The target is a YCII-related domain-containing protein from Pseudomonadota.

Target sequence: MSNTPEHAVIVHFNYGSTDLQRLFALEDELEQAISIADAGEFDGNEVATDGSDGYLYMYGPDADKLFAAVEPVLQSSSFMAGATVTKRYGPPEDGIRKSVVKIAP

Starting nanobody (VHH), numbered sequentially along its chain: QVQLQESGGGLVQPGGSLTLSCAASGYTGNILETGWFRQAPGKENEGVAAIDFKDGLITYADSVKGRFTISRDNAKDTVYLRMNSLKPEDTAIYYCASRFARPRRGGPTNYWGQGTQVTVSS

All structures and binding outcomes described here are computed predictions rather than measurements.

## Variant 1: R102K

The substitution R102K is predicted to be damaging. In the starting design, which is the first baseline, Arg102 of the binder's CDR3 loop forms a salt bridge with target Asp43 and hydrogen bonds to its backbone. It also lies against target Tyr59 and hydrogen bonds to it. Lysine keeps the charge, yet the variant cannot be placed reliably on the target, which suggests that arginine's broad, flat guanidinium group matters too.

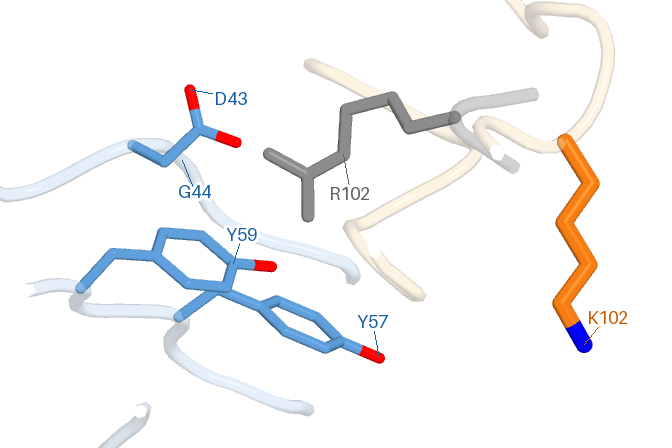
R102K near target Asp43, Gly44, Tyr57 and Tyr59, with the old side chain in gray, the new one in orange and target residues in blue. Here and below, any dashes link polar atoms that lie close in one sampled model; the discussion ignores those that don't recur across predictions.

## Variant 2: N110Q

With N110Q, the nanobody is predicted to bind far more tightly. Asn110 in CDR3 makes a backbone-to-backbone hydrogen bond with Asn45, on a target strand. Gln110 keeps this bond and adds one to the side chain of the same residue, probably because an extra methylene brings its amide within reach. Elsewhere, the binder's own Asn45 stops packing against target Thr18. N110Q is carried forward in the new baseline.

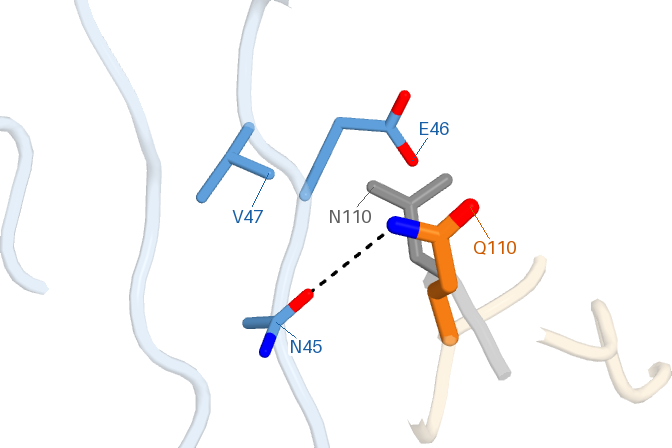
N110Q beside target Asn45, Glu46 and Val47.

## Variant 3: R105K

The predicted effect of R105K is strongly negative. Arg105 in CDR3 forms salt bridges with an acidic cluster on the target, Glu6, Glu41 and Asp43, and rests against Glu41 and Tyr59. The lysine variant yields no dependable complex. A compact ammonium group is presumably less able than guanidinium to span several carboxylates.

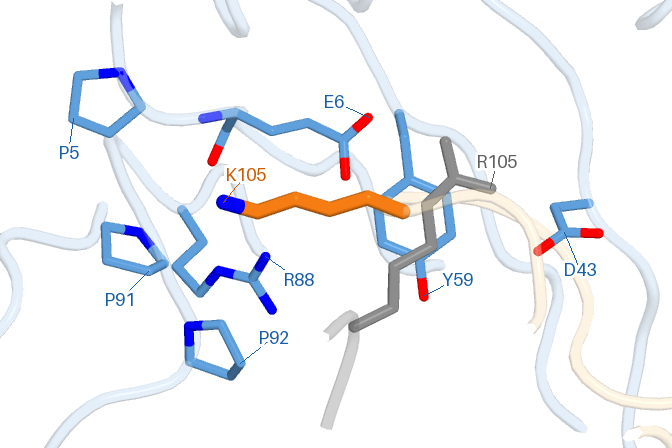
R105K laid onto the baseline's pose, with target Pro5, Glu6, Asp43, Tyr59, Arg88, Pro91 and Pro92.

## Variant 4: Y111R

Y111R makes the nanobody much less likely to bind, by the model. In the baseline, Tyr111 of CDR3 lies over target Asp43 and Gly44, hydrogen bonding to the Asp43 side chain and the backbone of Phe42 and Gly44. Arginine might seem a good partner for aspartate, but it leaves the binding arrangement uncertain. The ring's fit against the strand may matter more than added charge.

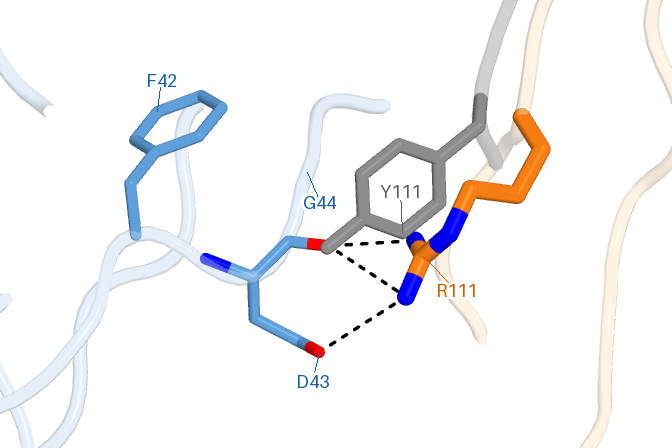
Y111R alongside target Phe42, Asp43 and Gly44.

## Variant 5: R105P

R105P is predicted to be severely damaging. Proline cannot reproduce the salt bridges from binder Arg105 to target Glu6, Glu41 and Asp43, and no reliable complex emerges. Its ring also restricts the backbone, so a distorted loop may compound the loss of charge.

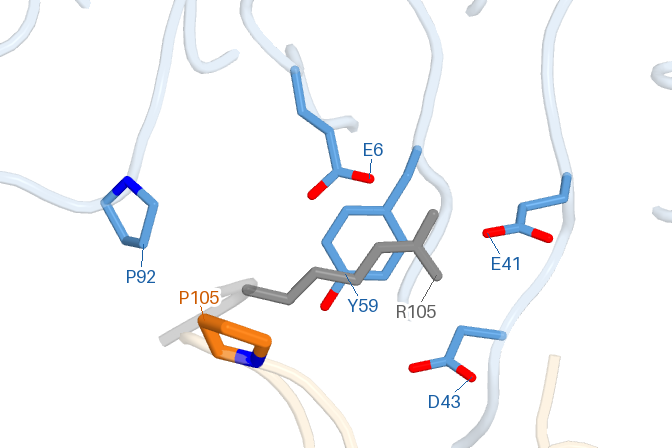
R105P with target Glu6, Glu41, Asp43, Tyr59 and Pro92.

## Variant 6: G106S

The G106S variant is predicted to bind far more weakly. Gly106 in CDR3 only grazes target Pro92, so its contacts do not explain why the serine variant has no well-defined position on the target. Glycine may permit a backbone turn, or a close approach, that even a small side chain hinders.

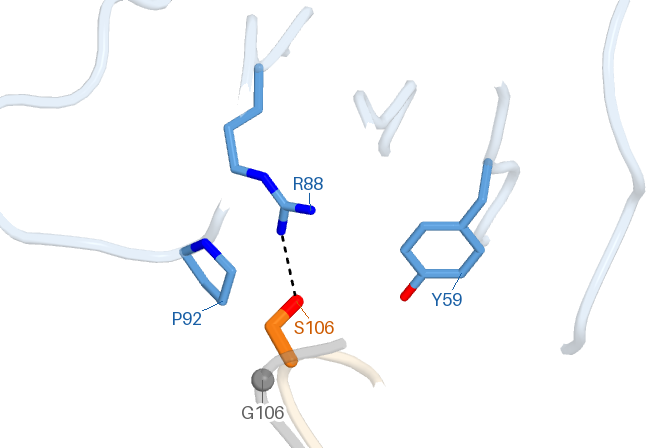
G106S near target Tyr59, Arg88 and Pro92.

## Variant 7: R102N

R102N has a large negative predicted effect. In this baseline, binder Arg102 presses against target Asp43 and forms a salt bridge with it. Asparagine can donate hydrogen bonds, but it is short and neutral, and the model finds no convincing complex. Polarity alone seems insufficient here.

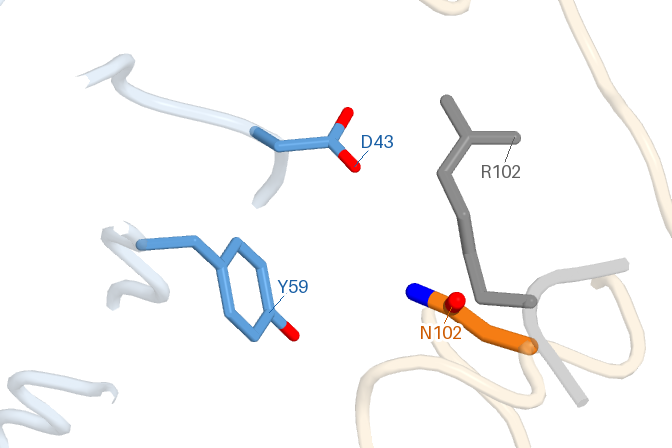
R102N beside target Asp43 and Tyr59.

## Variant 8: R105E

By the model, R105E leaves the nanobody far less likely to bind. The substitution puts a negative charge where binder Arg105 pairs with target Glu6, Glu41 and Asp43, and the variant cannot be positioned with confidence. Repulsion between carboxylates probably adds to the cost of losing arginine.

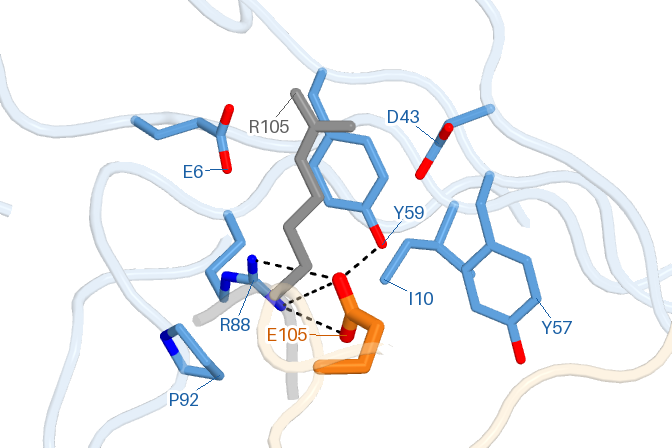
R105E among target Glu6, Ile10, Asp43, Tyr57, Tyr59, Arg88 and Pro92.

## Variant 9: T109L

T109L is predicted to be highly damaging. Thr109 in CDR3 sits against target Asp43 and hydrogen bonds to the backbone of target Asp43 and Asn45. Leucine is bulkier, has no hydroxyl and gives no trustworthy bound structure. The exposed backbone of this strand appears to suit a small polar partner.

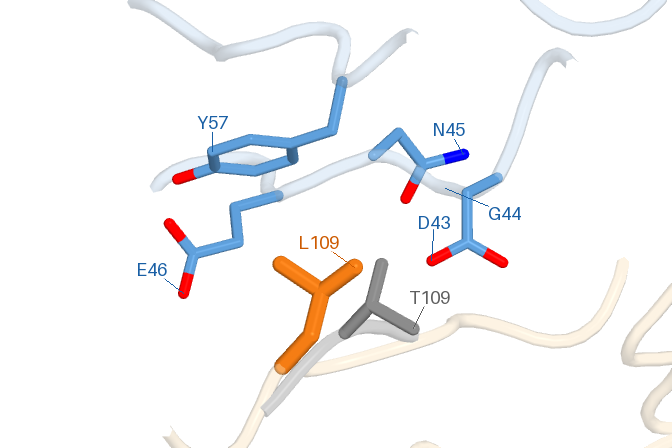
T109L with target Asp43, Gly44, Asn45, Glu46 and Tyr57.

## Variant 10: R105H

Much weaker binding is predicted for R105H. Histidine is shorter than arginine and mostly uncharged at neutral pH, so it is unlikely to replace the salt bridges from binder Arg105 to the target's acidic cluster. The modelled complex is too uncertain to assign it new contacts.

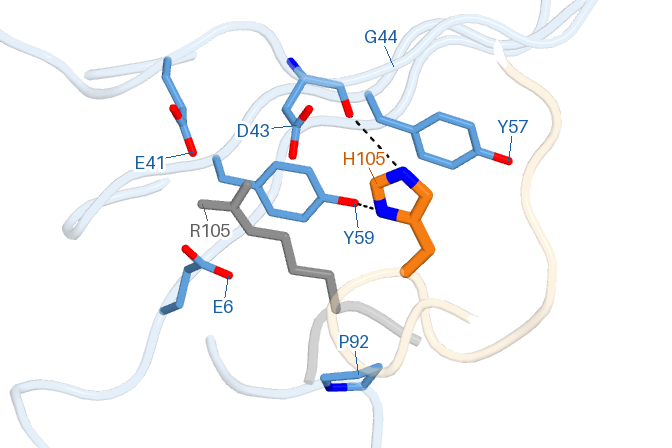
R105H near target Glu6, Glu41, Asp43, Gly44, Tyr57, Tyr59 and Pro92.

## Variant 11: Y111Q

For Y111Q, the predicted effect is sharply negative. Glutamine can form hydrogen bonds, but it lacks the flat ring that binder Tyr111 lays over target Asp43 and Gly44, and no clear binding mode results. Together with Y111R, this suggests that a flexible polar chain is a poor replacement for a rigid ring that holds its hydroxyl in place.

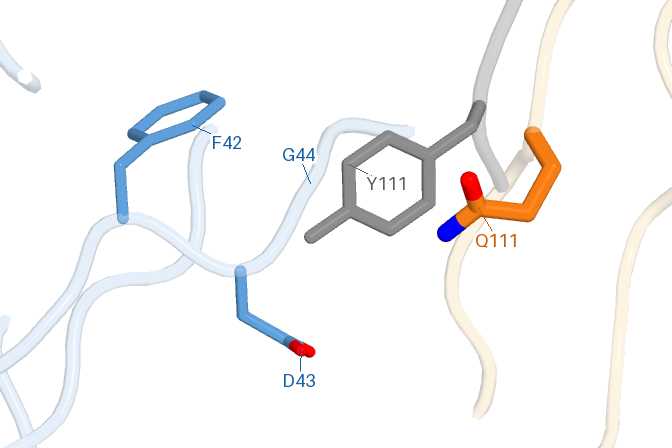
Y111Q next to target Phe42, Asp43 and Gly44.

## Variant 12: G106V

The G106V variant is much less likely to bind, by the model. Binder Gly106 has only a glancing contact with target Pro92, yet valine, like serine, leaves the complex unresolved. Since both a polar and a nonpolar side chain fare badly, the likelier cause is crowding or lost backbone freedom.

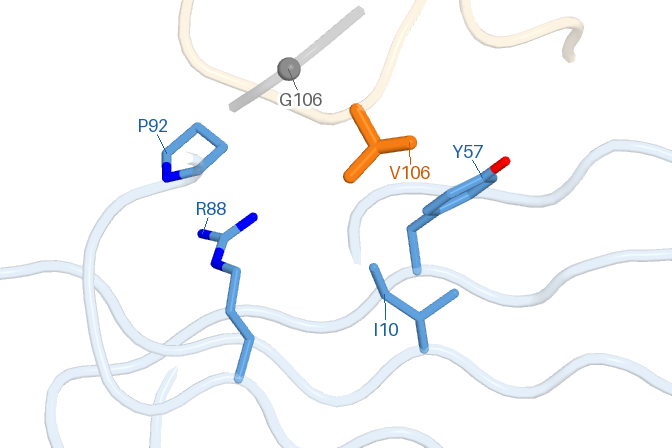
G106V with target Ile10, Tyr57, Arg88 and Pro92.

## Variant 13: R102Y

R102Y is predicted to be very damaging. Tyrosine offers a flat surface and a hydroxyl, but no charge to sustain the salt bridge from binder Arg102 to target Asp43, and the variant's placement is unreliable. Taken with lysine and asparagine, it implies that this position needs arginine's charge and shape together.

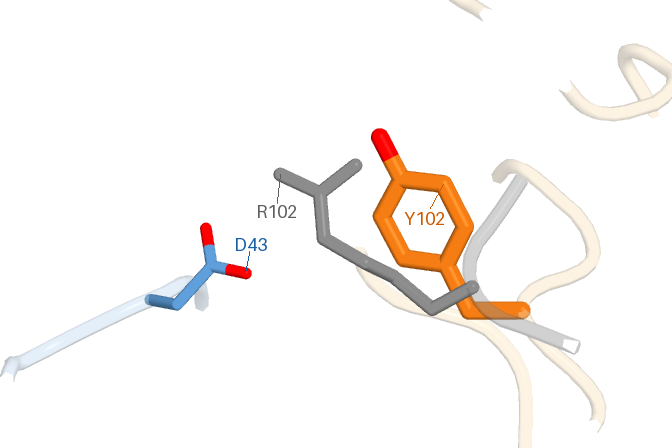
R102Y beside target Asp43.

## Variant 14: R104W

With R104W, the nanobody is predicted to bind much more weakly. Arg104 in CDR3 merely brushes target Pro92. Trp104 instead rests against target Met1, while binder Arg105 gains packing against target Asp43. These contacts do not explain the outcome, although removing a positive charge near an acidic surface may contribute.

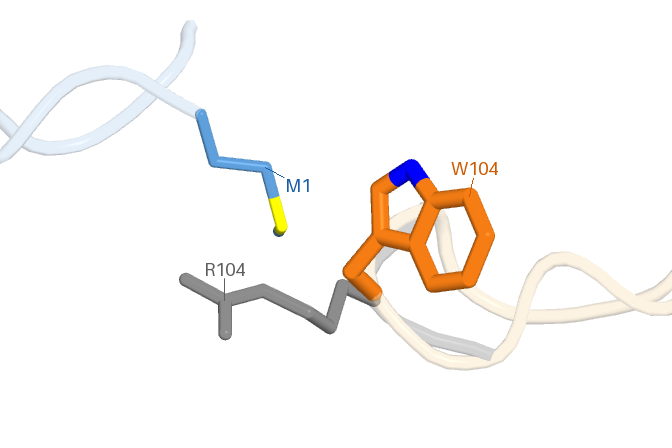
R104W with target Met1.

## Variant 15: G107H

G107H is predicted to be advantageous. Gly107 in CDR3 has no consistent contact with the target, whereas His107 lies against target Tyr57 and hydrogen bonds to target Tyr59. An imidazole ring is both flat and polar, which plausibly suits these strand tyrosines. G107H joins N110Q in the new baseline.

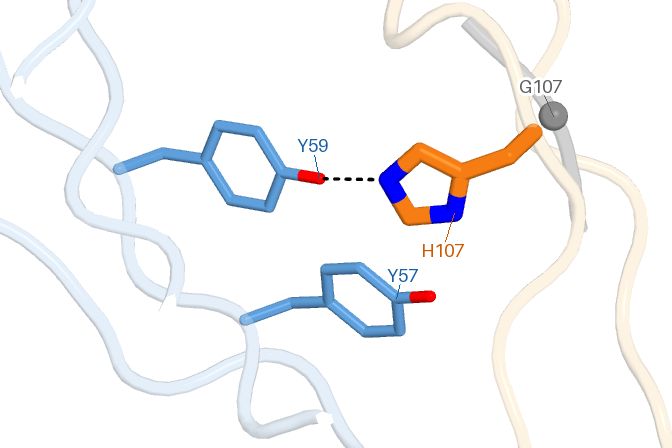
G107H beside target Tyr57 and Tyr59.

## Variant 16: T109V

The predicted effect of T109V is strongly negative. Val109 touches target Gly44 and Asn45 but lacks threonine's hydrogen bonds to the backbone of target Asp43 and Asn45. Binder Gln110 also loses its bond to the target Asn45 side chain, and binder Tyr95 its bond to target Gln21. New bonds run from binder Gln39 and Gln110 to the target backbone at Leu20 and Val47, respectively. Because valine is nearly the same size as threonine, the missing hydroxyl is the likely problem, here and in T109L.

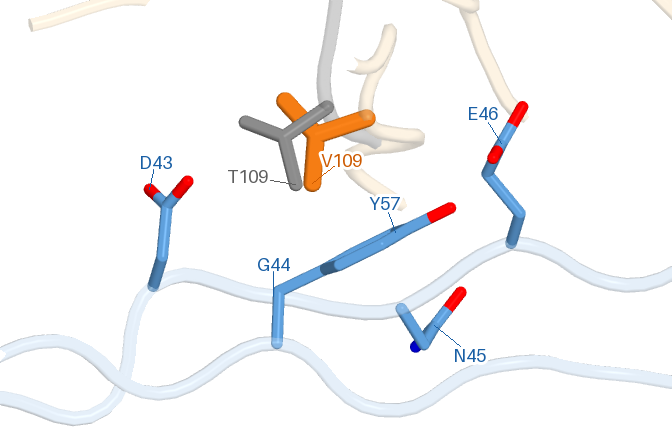
T109V alongside target Asp43, Gly44, Asn45, Glu46 and Tyr57.

## Variant 17: R105K

Made in the baseline containing His107, R105K is predicted to be severely damaging. This time the contacts can be read: Lys105 keeps salt bridges to target Glu6 and Glu41, lies against Glu6 and Tyr59, and bonds through its backbone to target Arg88. However, the salt bridge to target Asp43 is gone. Binder Arg102 also stops packing against Asp43, and binder Thr109 loses its bond to that residue's backbone. Farther away, binder Gln39 shifts from the backbone of target Thr18 to Asp19 and Leu20. Arginine thus appears to support a wider network around Asp43.

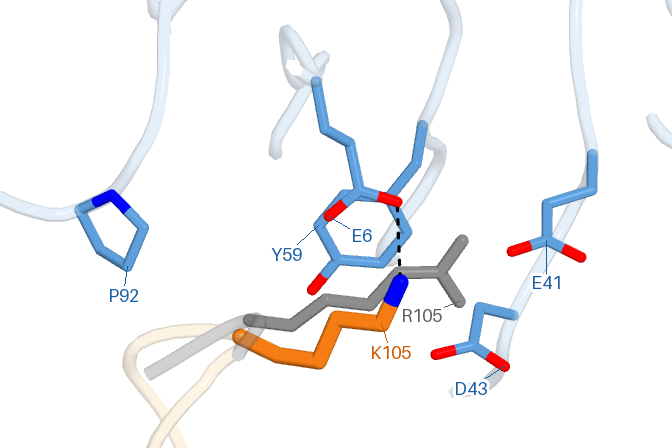
R105K among target Glu6, Glu41, Asp43, Tyr59 and Pro92.

## Variant 18: R105Y

R105Y makes binding far less likely, by the model. Tyrosine could in principle lie against target Tyr59, as binder Arg105 does, but it cannot form salt bridges with the acidic cluster. No credible complex is obtained, consistent with a need for guanidinium at this position.

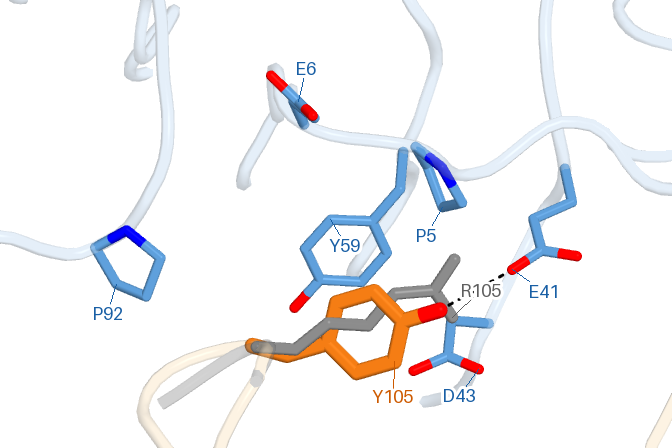
R105Y near target Pro5, Glu6, Glu41, Asp43, Tyr59 and Pro92.

## Variant 19: H107V

The H107V variant is predicted to bind far more weakly. Val107 still contacts target Tyr57 but cannot make histidine's hydrogen bond to target Tyr59. At target Asp43, the packing of binder Arg102 and the hydrogen bond from binder Thr109 are lost. In the framework, Gln39 moves from the backbone of target Thr18 to Asp19 and Leu20, and binder Glu44 meets target Ser17. Histidine's polar ring may help seat the loop in a way that a branched nonpolar group does not.

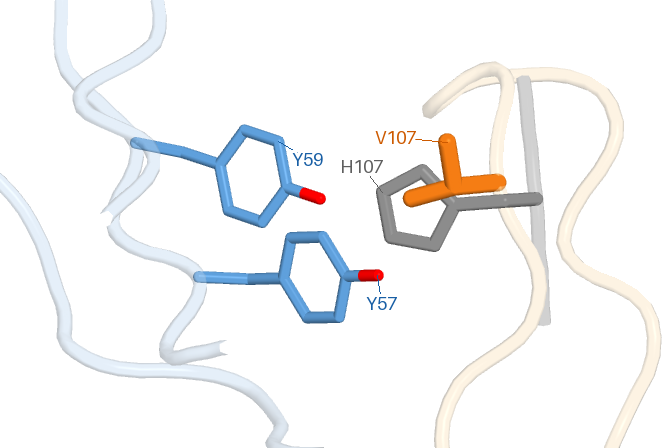
H107V next to target Tyr57 and Tyr59.

## The final design

The best design overall is N110Q+G107H. It is predicted to bind far more tightly than the starting nanobody, and its interface is modelled with confidence.

Final sequence: QVQLQESGGGLVQPGGSLTLSCAASGYTGNILETGWFRQAPGKENEGVAAIDFKDGLITYADSVKGRFTISRDNAKDTVYLRMNSLKPEDTAIYYCASRFARPRRGHPTQYWGQGTQVTVSS

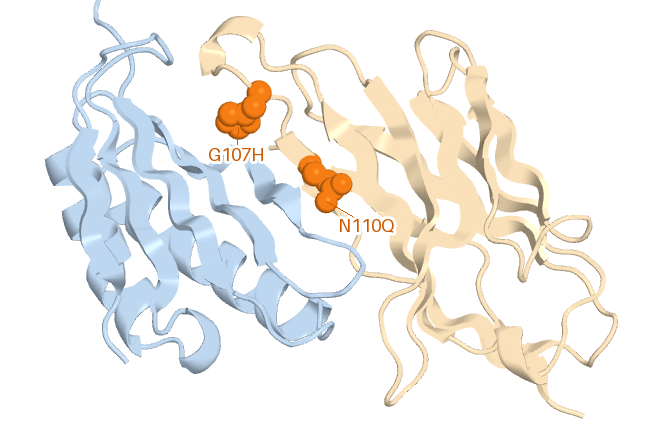
The whole final complex, with the target in pale blue, the binder in pale orange and the side chains changed by N110Q+G107H as orange spheres.

## What the target wants from a binder

The predictions favor a CDR3 that matches the target's acidic cluster and follows its strand from Asp43 to Asn45. Arginine is preferred at binder position 102, facing target Asp43, and at 105, spanning target Glu6, Glu41 and Asp43. Along the strand, the model favors a small hydroxyl-bearing side chain at binder position 109, glutamine's longer amide at 110 and tyrosine's ring and hydroxyl at 111. At 107, it favors histidine, which offers packing to target Tyr57 and a hydrogen bond to target Tyr59.

The framework completes the modelled interface. Binder Tyr95 and Trp112 cover Leu20 and Phe24 on a target helix, binder Phe37 meets target Thr49, and binder Gln39, Lys43 and Glu44 gather around target Thr18. No variant changes these positions, so their importance is inferred from structure alone.

The predictions argue against replacing Arg102 or Arg105, even with lysine, and against aliphatic side chains at 107 or 109 or flexible polar ones at 111. They also favor keeping Gly106 and avoiding tryptophan at 104, although neither position makes much contact with the target.